Q: A leucine on one strand of the head-tail adaptor protein belongs to a site where hydrophobic side chains mix with charged ones. That protein is the target, and the binder is a nanobody.

The target's sequence is METIEVWRGQSTTDTDGNPIQGKPVRVGTFQAMVAPTSTTDQTEENASPQTIEYTIHIRGSQPTGIQATDLIKVRGILLPVKGKPQVWNNLHGRHIGDVITVGEREG

The starting nanobody is QLQLVESGGGLVQAGGSLRLSCTASGSTDQMGWFRQGPGKEREFVASIDWSDGTTRYVDSVKGRFTISRDNAKNTLYLQMNSLKSEDTAVYYCAAQRISGMPTGVHWGKGTRVTVSS

Here is the predicted structure of the unmutated complex.
């Protein structure tokens, strides 16, 4: 188990009503199990480092509220959520956990 | 833009010590060390948050490795003591700037550490 932080971008509007991107802020923290998920290797030796990807498992009775657009600070690095967060419920429909994939975005 | 230059790698006997350095060409918000051993995927070693100095370590290096920084020199350090053969890897410096989005991770070229028995 380790602490992860959820960071969320802020959308504001200028005086003309156009959206502008603000600096992300921390909106929550969770205890999580973190495992590497990347199975993609470099195709060349001594090439630039491969992208970092983790699978994050968060157990709890309440959904985390993590959004597909969030950034997760894990192991000192802010990484975007990849795909949609997965919400797991038991057979009675009660929440048991979230599974979140995070990783460096491809160009 | 941001360049990271590692140094300090080399050959050392088990139980020995090395100090890695990584100098950044400009300001950063987060820096850390990752490593890639033979036939393995890149793994996290240690990181330090530039704003508050919070450090993190992978369990296998706790008590043996110390991450630190020198803000005046834009330099990150990794003091590696009590080295073991499983510490053999190419060590990569990583840095992030978090002003605006998207955020990317900047990587150095790496410095090789070999621990012999």
């Amino acid at each position: 188990m380790e602490t992860i932080e959820v960071w969320r971008g802020q959308s504001t509007t200028d005086t003309d009503g156009n959206p502008i991107q603000g600096k992300p802020v921390r909106v929550g923290t969770f205890q999580a199990m973190v495992a590497p998920t990347s199975t993609t290797d470099q195709t060349e030796e001594n090439a630039s480092p491969q992208t970092i990807e983790y699978t994050i498992h968060i157990r709890g009775s309440q959904p985390t509220g993590i959004q597909a657009t969030d950034l997760i600070k894990v192991r000192g690095i802010l990484l975007p959520v990849k795909g949609k967060p997965q919400v797991w419920n038991n057979l009675h429909g009660r929440h048991i956990g979230d599974v979140i994939t995070v990783g460096e975005r491809e160009g | 833009q941001l360049q990271l230059v590692e140094s300090g790698g080399g050959l050392v006997q088990a139980g020995g010590s090395l100090r890695l350095s990584c100098t950044a060409s400009g300001s950063t918000d987060q820096m850390g060390w990752f490593r890639q051993g033979p036939g393995k995927e890149r793994e996290f070693v240690a990181s330090i948050d530039w704003s508050d100095g919070t450090t993190r370590y992978v369990d296998s290096v706790k008590g043996r490795f110390t991450i630190s920084r020198d803000n005046a020199k834009n330099t990150l350090y990794l003091q590696m003591n009590s080295l073991k053969s499983e510490d053999t890897a190419v060590y990569y410096c990583a840095a992030q700037r978090i002003s605006g989005m998207p955020t990317g991770v900047h990587w150095g070229k790496g410095t090789r550490v070999t621990v012999s028995s």

How do they meet?

A: The structures and effects described here all come from computer prediction, and none is measured. Numbering runs sequentially along each chain, without an antibody scheme. Binder Gln96 hydrogen-bonds to the backbone of that leucine, target Leu78, while binder Ile98 rests against it. Binder Asp49 forms a salt bridge with target Lys73.

Q: I'm thinking about p.Arg56Glu/p.Thr103Leu for the binder. Is it worth it?

A: Probably not; binding is predicted to fall sharply. In the start, binder Arg56 lies against target Arg75, and binder Thr103 grazes target Leu71 and Leu78. The variant has no reliable placement, and the charge reversal cannot be separated from the bulkier leucine.

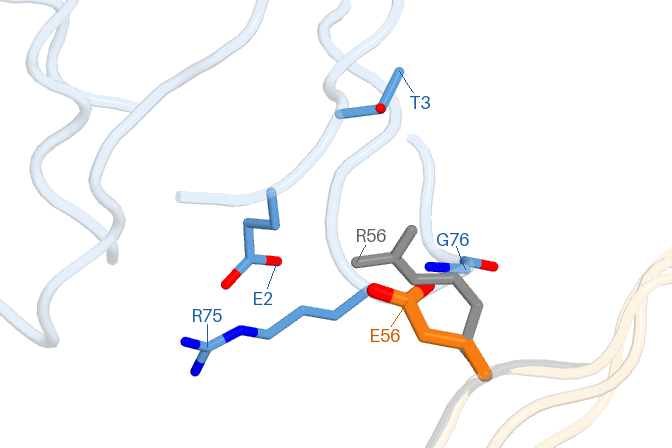
The p.Arg56Glu swap is overlaid on the earlier pose, with the old side chain gray, the new one orange, and target residues, including Arg75 and Gly76, blue. Each close-up shows one of several predicted models, with close polar atoms joined by dashes; the text counts only contacts that most of the models share.

Q: How would p.Thr103Val change the interaction with the target?

A: It is predicted to strengthen it. Valine replaces threonine's hydroxyl with a methyl and settles against target Leu71 and Leu78, which probably prefer a nonpolar neighbour. Binder Ser47 also gains a hydrogen bond to the backbone of target Arg75, and binder Trp107 reaches target Glu104. This becomes the baseline, the design that further swaps build on.

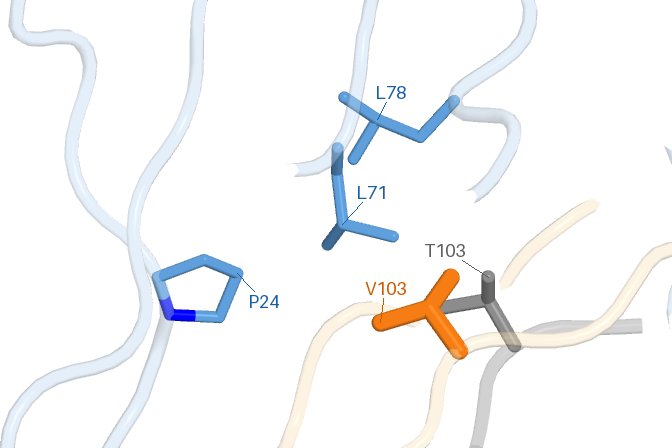
The p.Thr103Val swap is shown with target Pro24, Leu71 and Leu78.

Q: Is the p.Val105Ile variant a stronger binder than the baseline?

A: No, it is predicted to be much weaker. Binder Val105 sits against target Glu104, and with isoleucine no dependable complex emerges. The contacts don't explain why one extra carbon costs so much.

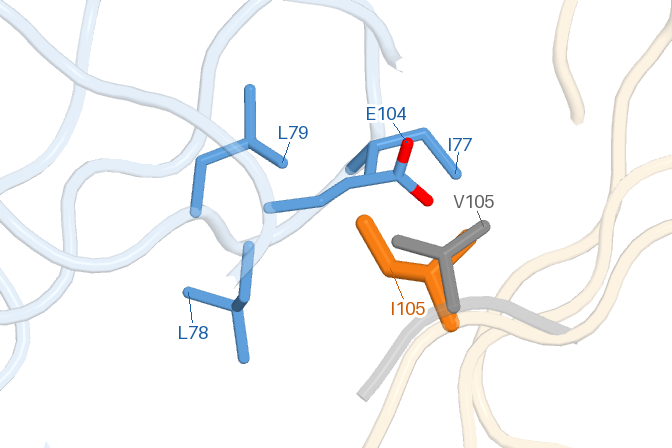
The p.Val105Ile swap is overlaid on the earlier pose beside target Ile77 and Glu104.

Q: Would you rate p.Gln96Val/p.Ile98Ala as positive, negative or null for affinity?

A: Null, most likely, though the predicted pose changes. Binder Gln96 and Ile98 both contact target Leu78 in the baseline. In the variant, binder Val96 meets target Asn90, Leu91 and Ile96, and binder Ala98 skims target Arg59. The tie therefore says little about the original site, and the baseline stays.

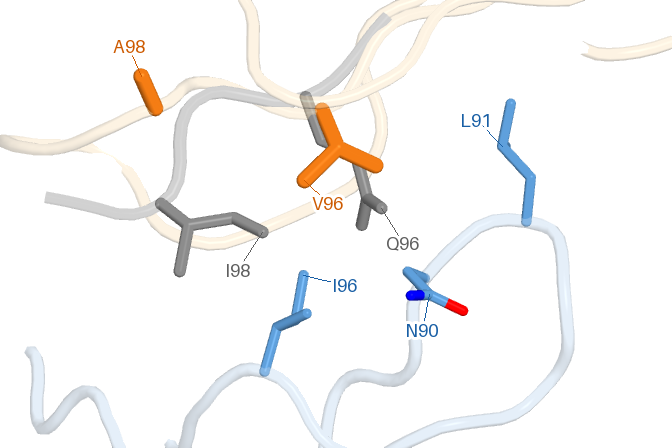
The p.Gln96Val/p.Ile98Ala swaps appear near target Asn90, Leu91 and Ile96, with the old binder overlaid on the new pose.

Q: Is binding gained or reduced with p.Gln30Met/p.Gly100Tyr?

A: Greatly reduced, in the prediction. Binder Gln30 leans on target Lys73 and binder Gly100 brushes target Lys23, but the variant finds no settled position. Losing a polar group beside lysine or losing glycine's flexibility could each be responsible.

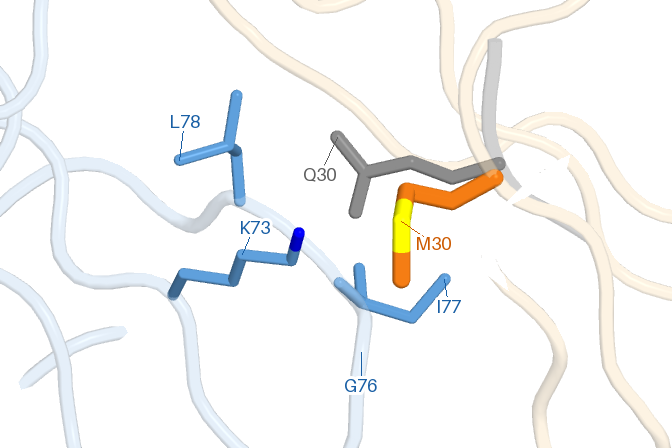
The p.Gln30Met swap is overlaid on the earlier pose near target Lys73 and Gly76.

Q: Is the interaction likely to be reinforced by p.Ser47Gly/p.Arg56Ile?

A: No, it is expected to be badly undermined. Glycine lacks the hydroxyl that binder Ser47 can offer the backbone of target Arg75. Isoleucine removes binder Arg56's positive charge near target Lys73, but also replaces its long side chain against target Arg75. Any charge relief seems insufficient, as the docking becomes uncertain.

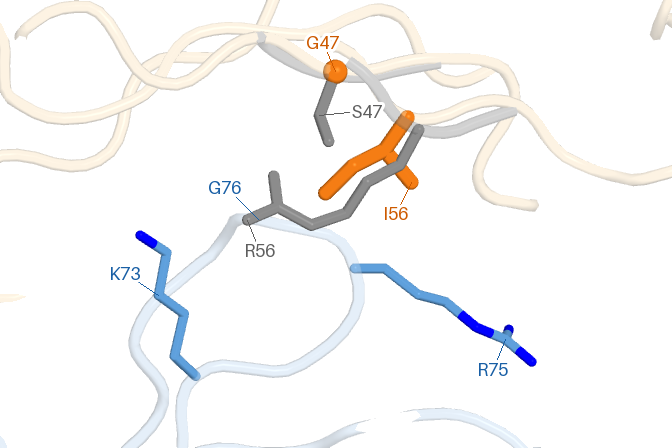
The p.Ser47Gly/p.Arg56Ile swaps are overlaid on the earlier pose with target Lys73, Arg75 and Gly76.

Q: What about p.Ser99Asp/p.Val105Ile? Is that worth it?

A: Probably, yes. A gain in binding is predicted. Binder Ile105 keeps the contact with target Glu104 and adds target Ile77, a good hydrophobic match. Since isoleucine alone fares badly on this same baseline, binder Asp99 makes the difference. It may attract target Lys23, but like serine it only grazes that residue, so the contacts leave the rescue unexplained. Both swaps join the baseline.

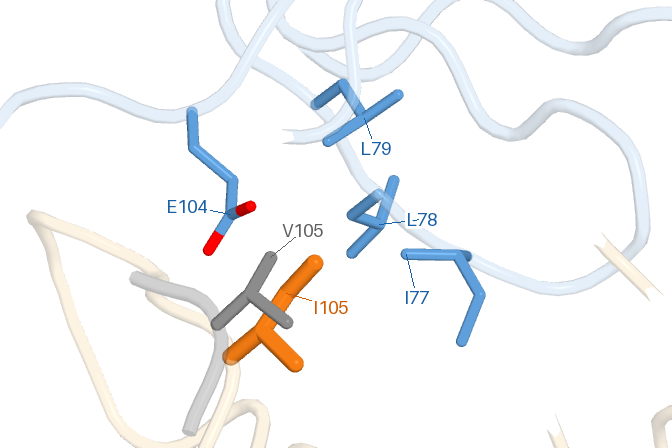
The p.Val105Ile swap is shown with target Ile77, Leu78, Leu79 and Glu104.

Q: How would p.Asp49Asn/p.Gln96Lys change the interaction?

A: It would weaken it greatly, by prediction, leaving no trustworthy pose. Neutral asparagine cannot keep the salt bridge to target Lys73, and lysine brings a charge to where glutamine fits against target Ile77 and Leu78. Either could hurt.

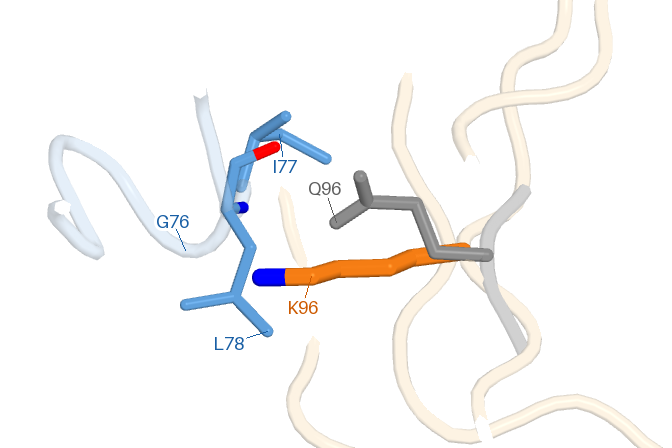
The p.Gln96Lys swap is overlaid on the earlier pose beside target Gly76, Ile77 and Leu78.

Q: Does p.Ile98Gly/p.Met101Leu make a stronger binder than the baseline?

A: No, a far weaker one is predicted. Binder Ile98 covers target Lys23, Pro24 and Leu78, and binder Met101 covers target Gln21, Pro24 and Leu71. Removing one side chain and branching the other plausibly spoils that fit, although the new contacts cannot be read reliably.

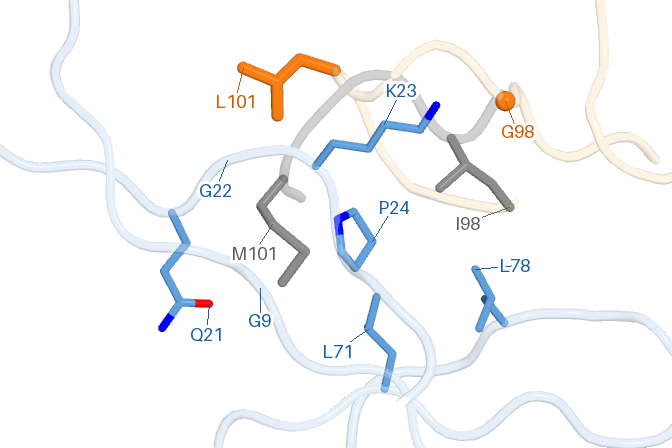
The p.Ile98Gly/p.Met101Leu swaps are overlaid on the earlier pose with target Gln21, Pro24, Leu71 and Leu78.

Q: Is p.Arg56Gln/p.Met101Trp positive, negative or null for affinity?

A: Strongly negative, the prediction suggests, with no clear binding arrangement. Glutamine may not replace binder Arg56 along target Arg75 and Gly76, and a rigid tryptophan may not fit where methionine meets target Gln21, Pro24 and Leu71. This trial cannot tell those apart.

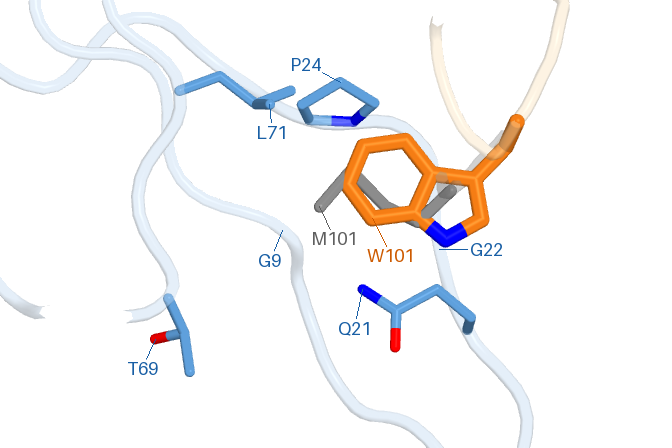
The p.Met101Trp swap is shown with target Gln21, Pro24 and Leu71.

Q: Is binding gained or reduced with p.Gln30Tyr/p.Ile98Gly?

A: Predicted binding is sharply reduced. In this baseline, binder Gln30 hydrogen-bonds to target Lys73 and the backbone of target Gly76. A tyrosine ring may disrupt those bonds, while glycine again removes the side chain lying on target Leu78. The variant's placement is unresolved.

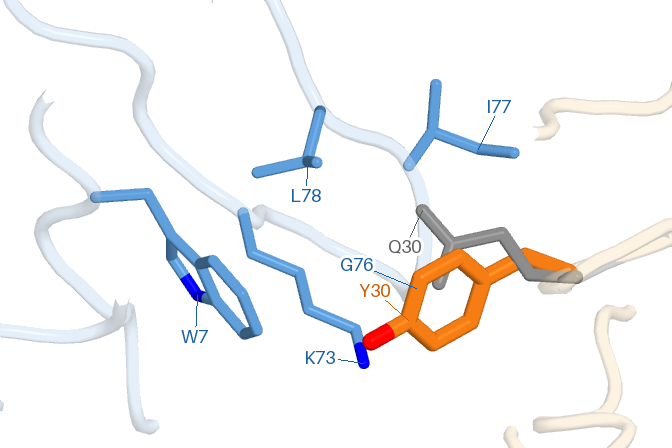
The p.Gln30Tyr swap is overlaid on the earlier pose near target Trp7, Lys73 and Gly76.

Q: Is p.Gln30Tyr/p.Gln96Ser likely to reinforce the interaction?

A: No, it is predicted to undermine it severely. Both binder glutamines hydrogen-bond to the target backbone, at Gly76 and Leu78 respectively, and without them no convincing pose appears. Serine may be too short to reach, but the tyrosine could also account for the loss.

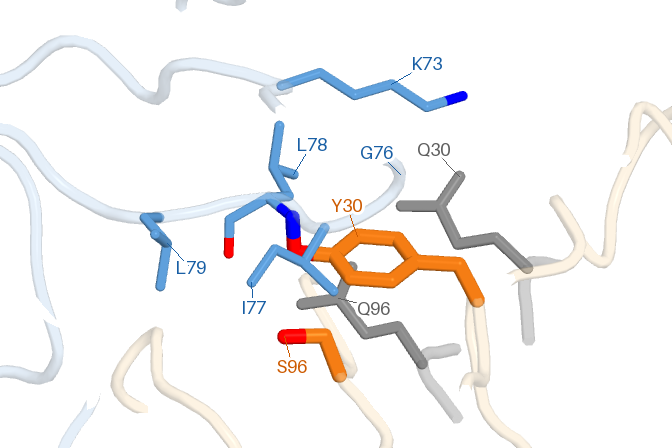
The p.Gln30Tyr/p.Gln96Ser swaps are shown with target Lys73, Gly76 and Leu78.

Q: Is p.Gln30Tyr worth it alone?

A: Probably not; binding is predicted to drop steeply, and the complex is poorly defined. The tyrosine is thus enough to cause a large loss, perhaps because its ring cannot reproduce glutamine's bonds to target Lys73 and Gly76. The two preceding trials therefore say little about its partner swaps.

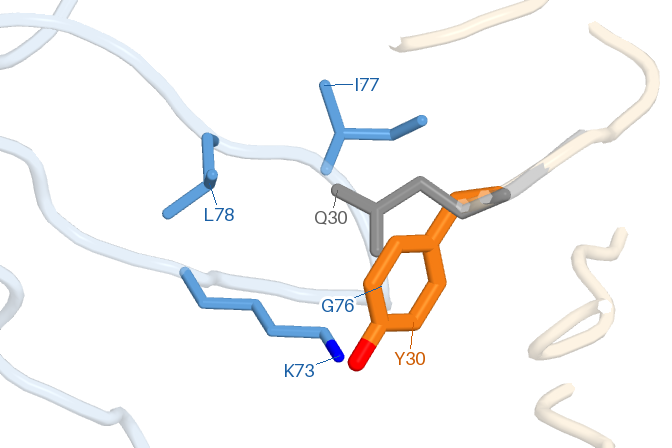
The p.Gln30Tyr swap is overlaid on the earlier pose beside target Lys73, Gly76 and Ile77.

Q: What would p.Gln96Met do to the interaction?

A: It would be expected to weaken it greatly. Methionine is close to glutamine in size but lacks the amide, and the variant cannot be placed with confidence. That suggests the hydrogen bond to the backbone of target Leu78 matters beyond simply filling the space beside target Ile77.

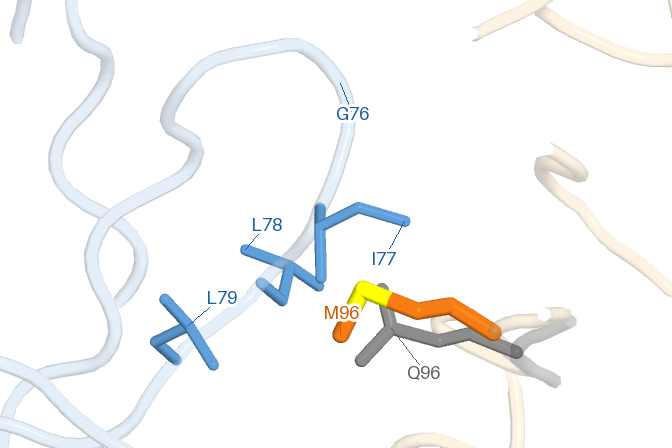
The p.Gln96Met swap is overlaid on the earlier pose with target Ile77 and Leu78.

Q: Is the p.Asp49Lys variant stronger than the baseline?

A: No, its computed binding is far weaker. The salt-bridge partner of target Lys73 becomes another positive charge, so repulsion probably replaces attraction, and no credible pose remains.

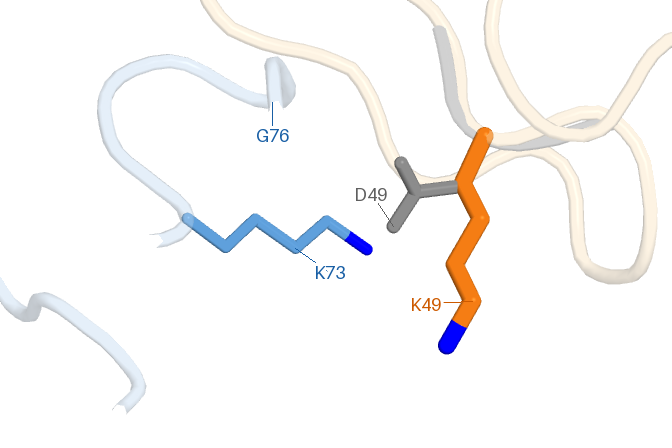
The p.Asp49Lys swap is overlaid on the earlier pose near target Lys73 and Gly76.

Q: How does p.Gly100Leu/p.Pro102Leu rate for affinity: positive, negative or null?

A: Negative, by a wide predicted margin. Binder Leu100 presses on target Gln21 and Gly22, where glycine only skims the surface, and binder position 102 has no lasting contact either way. However, binder Gln30 loses its bond to target Gly76, and binder Arg42 and Met101 leave target Ile52 and Gln21, respectively. Replacing glycine and proline may reshape the loop at the expense of existing contacts.

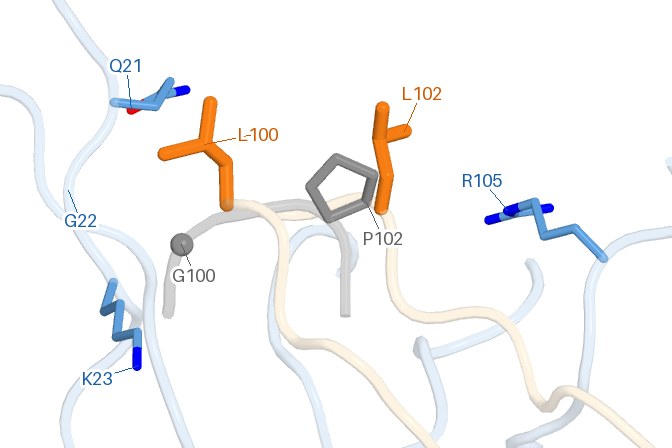
The p.Gly100Leu/p.Pro102Leu swaps are shown with target Gln21, Gly22 and Lys23.

Q: With p.Gln30Thr/p.Pro102Gln, is binding gained or reduced?

A: Gained, according to the prediction. Binder Thr30 gives up the hydrogen bond to target Lys73, but keeps the one to the backbone of target Gly76 and nestles against that residue. Binder Gln102, like proline, has no consistent contact. Binder Met101, Val103 and Ile105 add target Gly9, Pro80 and Ile52, respectively, while binder Arg42 and Gln96 lose target Ile52 and Ile77. A compact threonine or a freed loop might improve the seating, and both swaps enter the baseline.

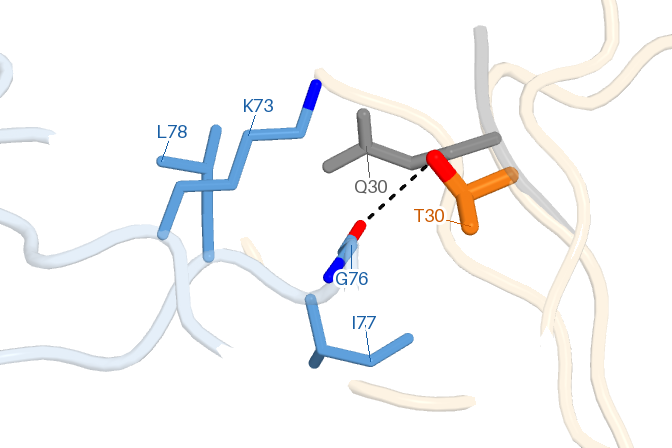
The p.Gln30Thr swap is shown with target Lys73 and Gly76.

Q: Is the interaction likely to be reinforced by p.Ile98Phe/p.Gly100Tyr?

A: No, the modelled interaction is undermined. Binder Phe98 keeps target Leu78 and adds target Lys73, and binder Tyr100 turns glycine's light touch into contact with target Gly9, Gln21 and Pro24. Binder Met101 loses exactly those partners, so the tyrosine seems to displace it. Neither swap is kept.

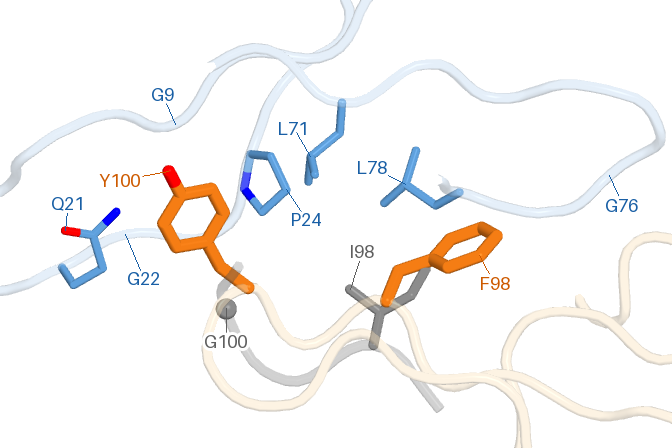
The p.Ile98Phe/p.Gly100Tyr swaps are shown with target Gly9, Gln21, Pro24 and Leu78.

Q: Which design ranks highest overall?

A: The one carrying p.Gln30Thr/p.Ser99Asp/p.Pro102Gln/p.Thr103Val/p.Val105Ile. Its predicted binding is far better than the start's, with moderate confidence in the interface.

Its sequence is QLQLVESGGGLVQAGGSLRLSCTASGSTDTMGWFRQGPGKEREFVASIDWSDGTTRYVDSVKGRFTISRDNAKNTLYLQMNSLKSEDTAVYYCAAQRIDGMQVGIHWGKGTRVTVSS

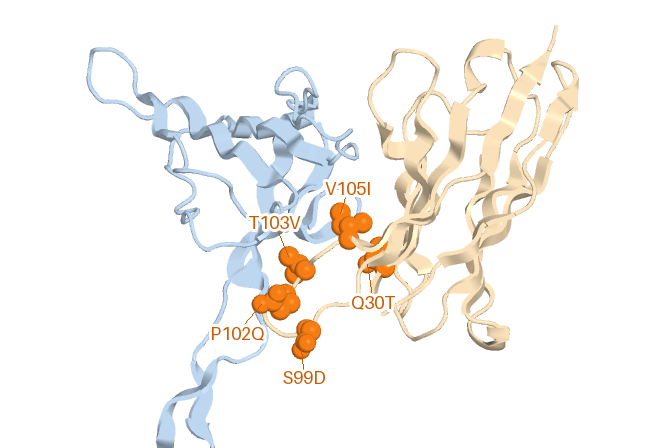
The whole final complex shows the target in pale blue and the binder in pale orange, with side chains that differ from the start as orange spheres.

Q: What does this target want from a binder?

A: The predictions favor polar anchors beside moderately sized hydrophobic side chains. The anchors are an acid at binder position 49 for target Lys73, glutamine at 96 for the backbone of target Leu78, and a compact hydrogen-bonding residue such as threonine at 30 for target Gly76. Binder Ser47 and Arg56 hold target Arg75, though neither is tested alone.

For packing, they favor binder Val103 on target Leu71 and Leu78, with binder Ile98 and Met101 retained. Binder Ile105 reaches target Ile52, Ile77 and Glu104, but is favored only alongside binder Asp99.

They disfavor lysine at binder position 49, methionine at 96 and tyrosine at 30. Every variant with a bulky residue in place of binder Gly100 also ranks lower, though each carries a second swap. Added contacts seem to be a poor trade here when they push existing ones aside.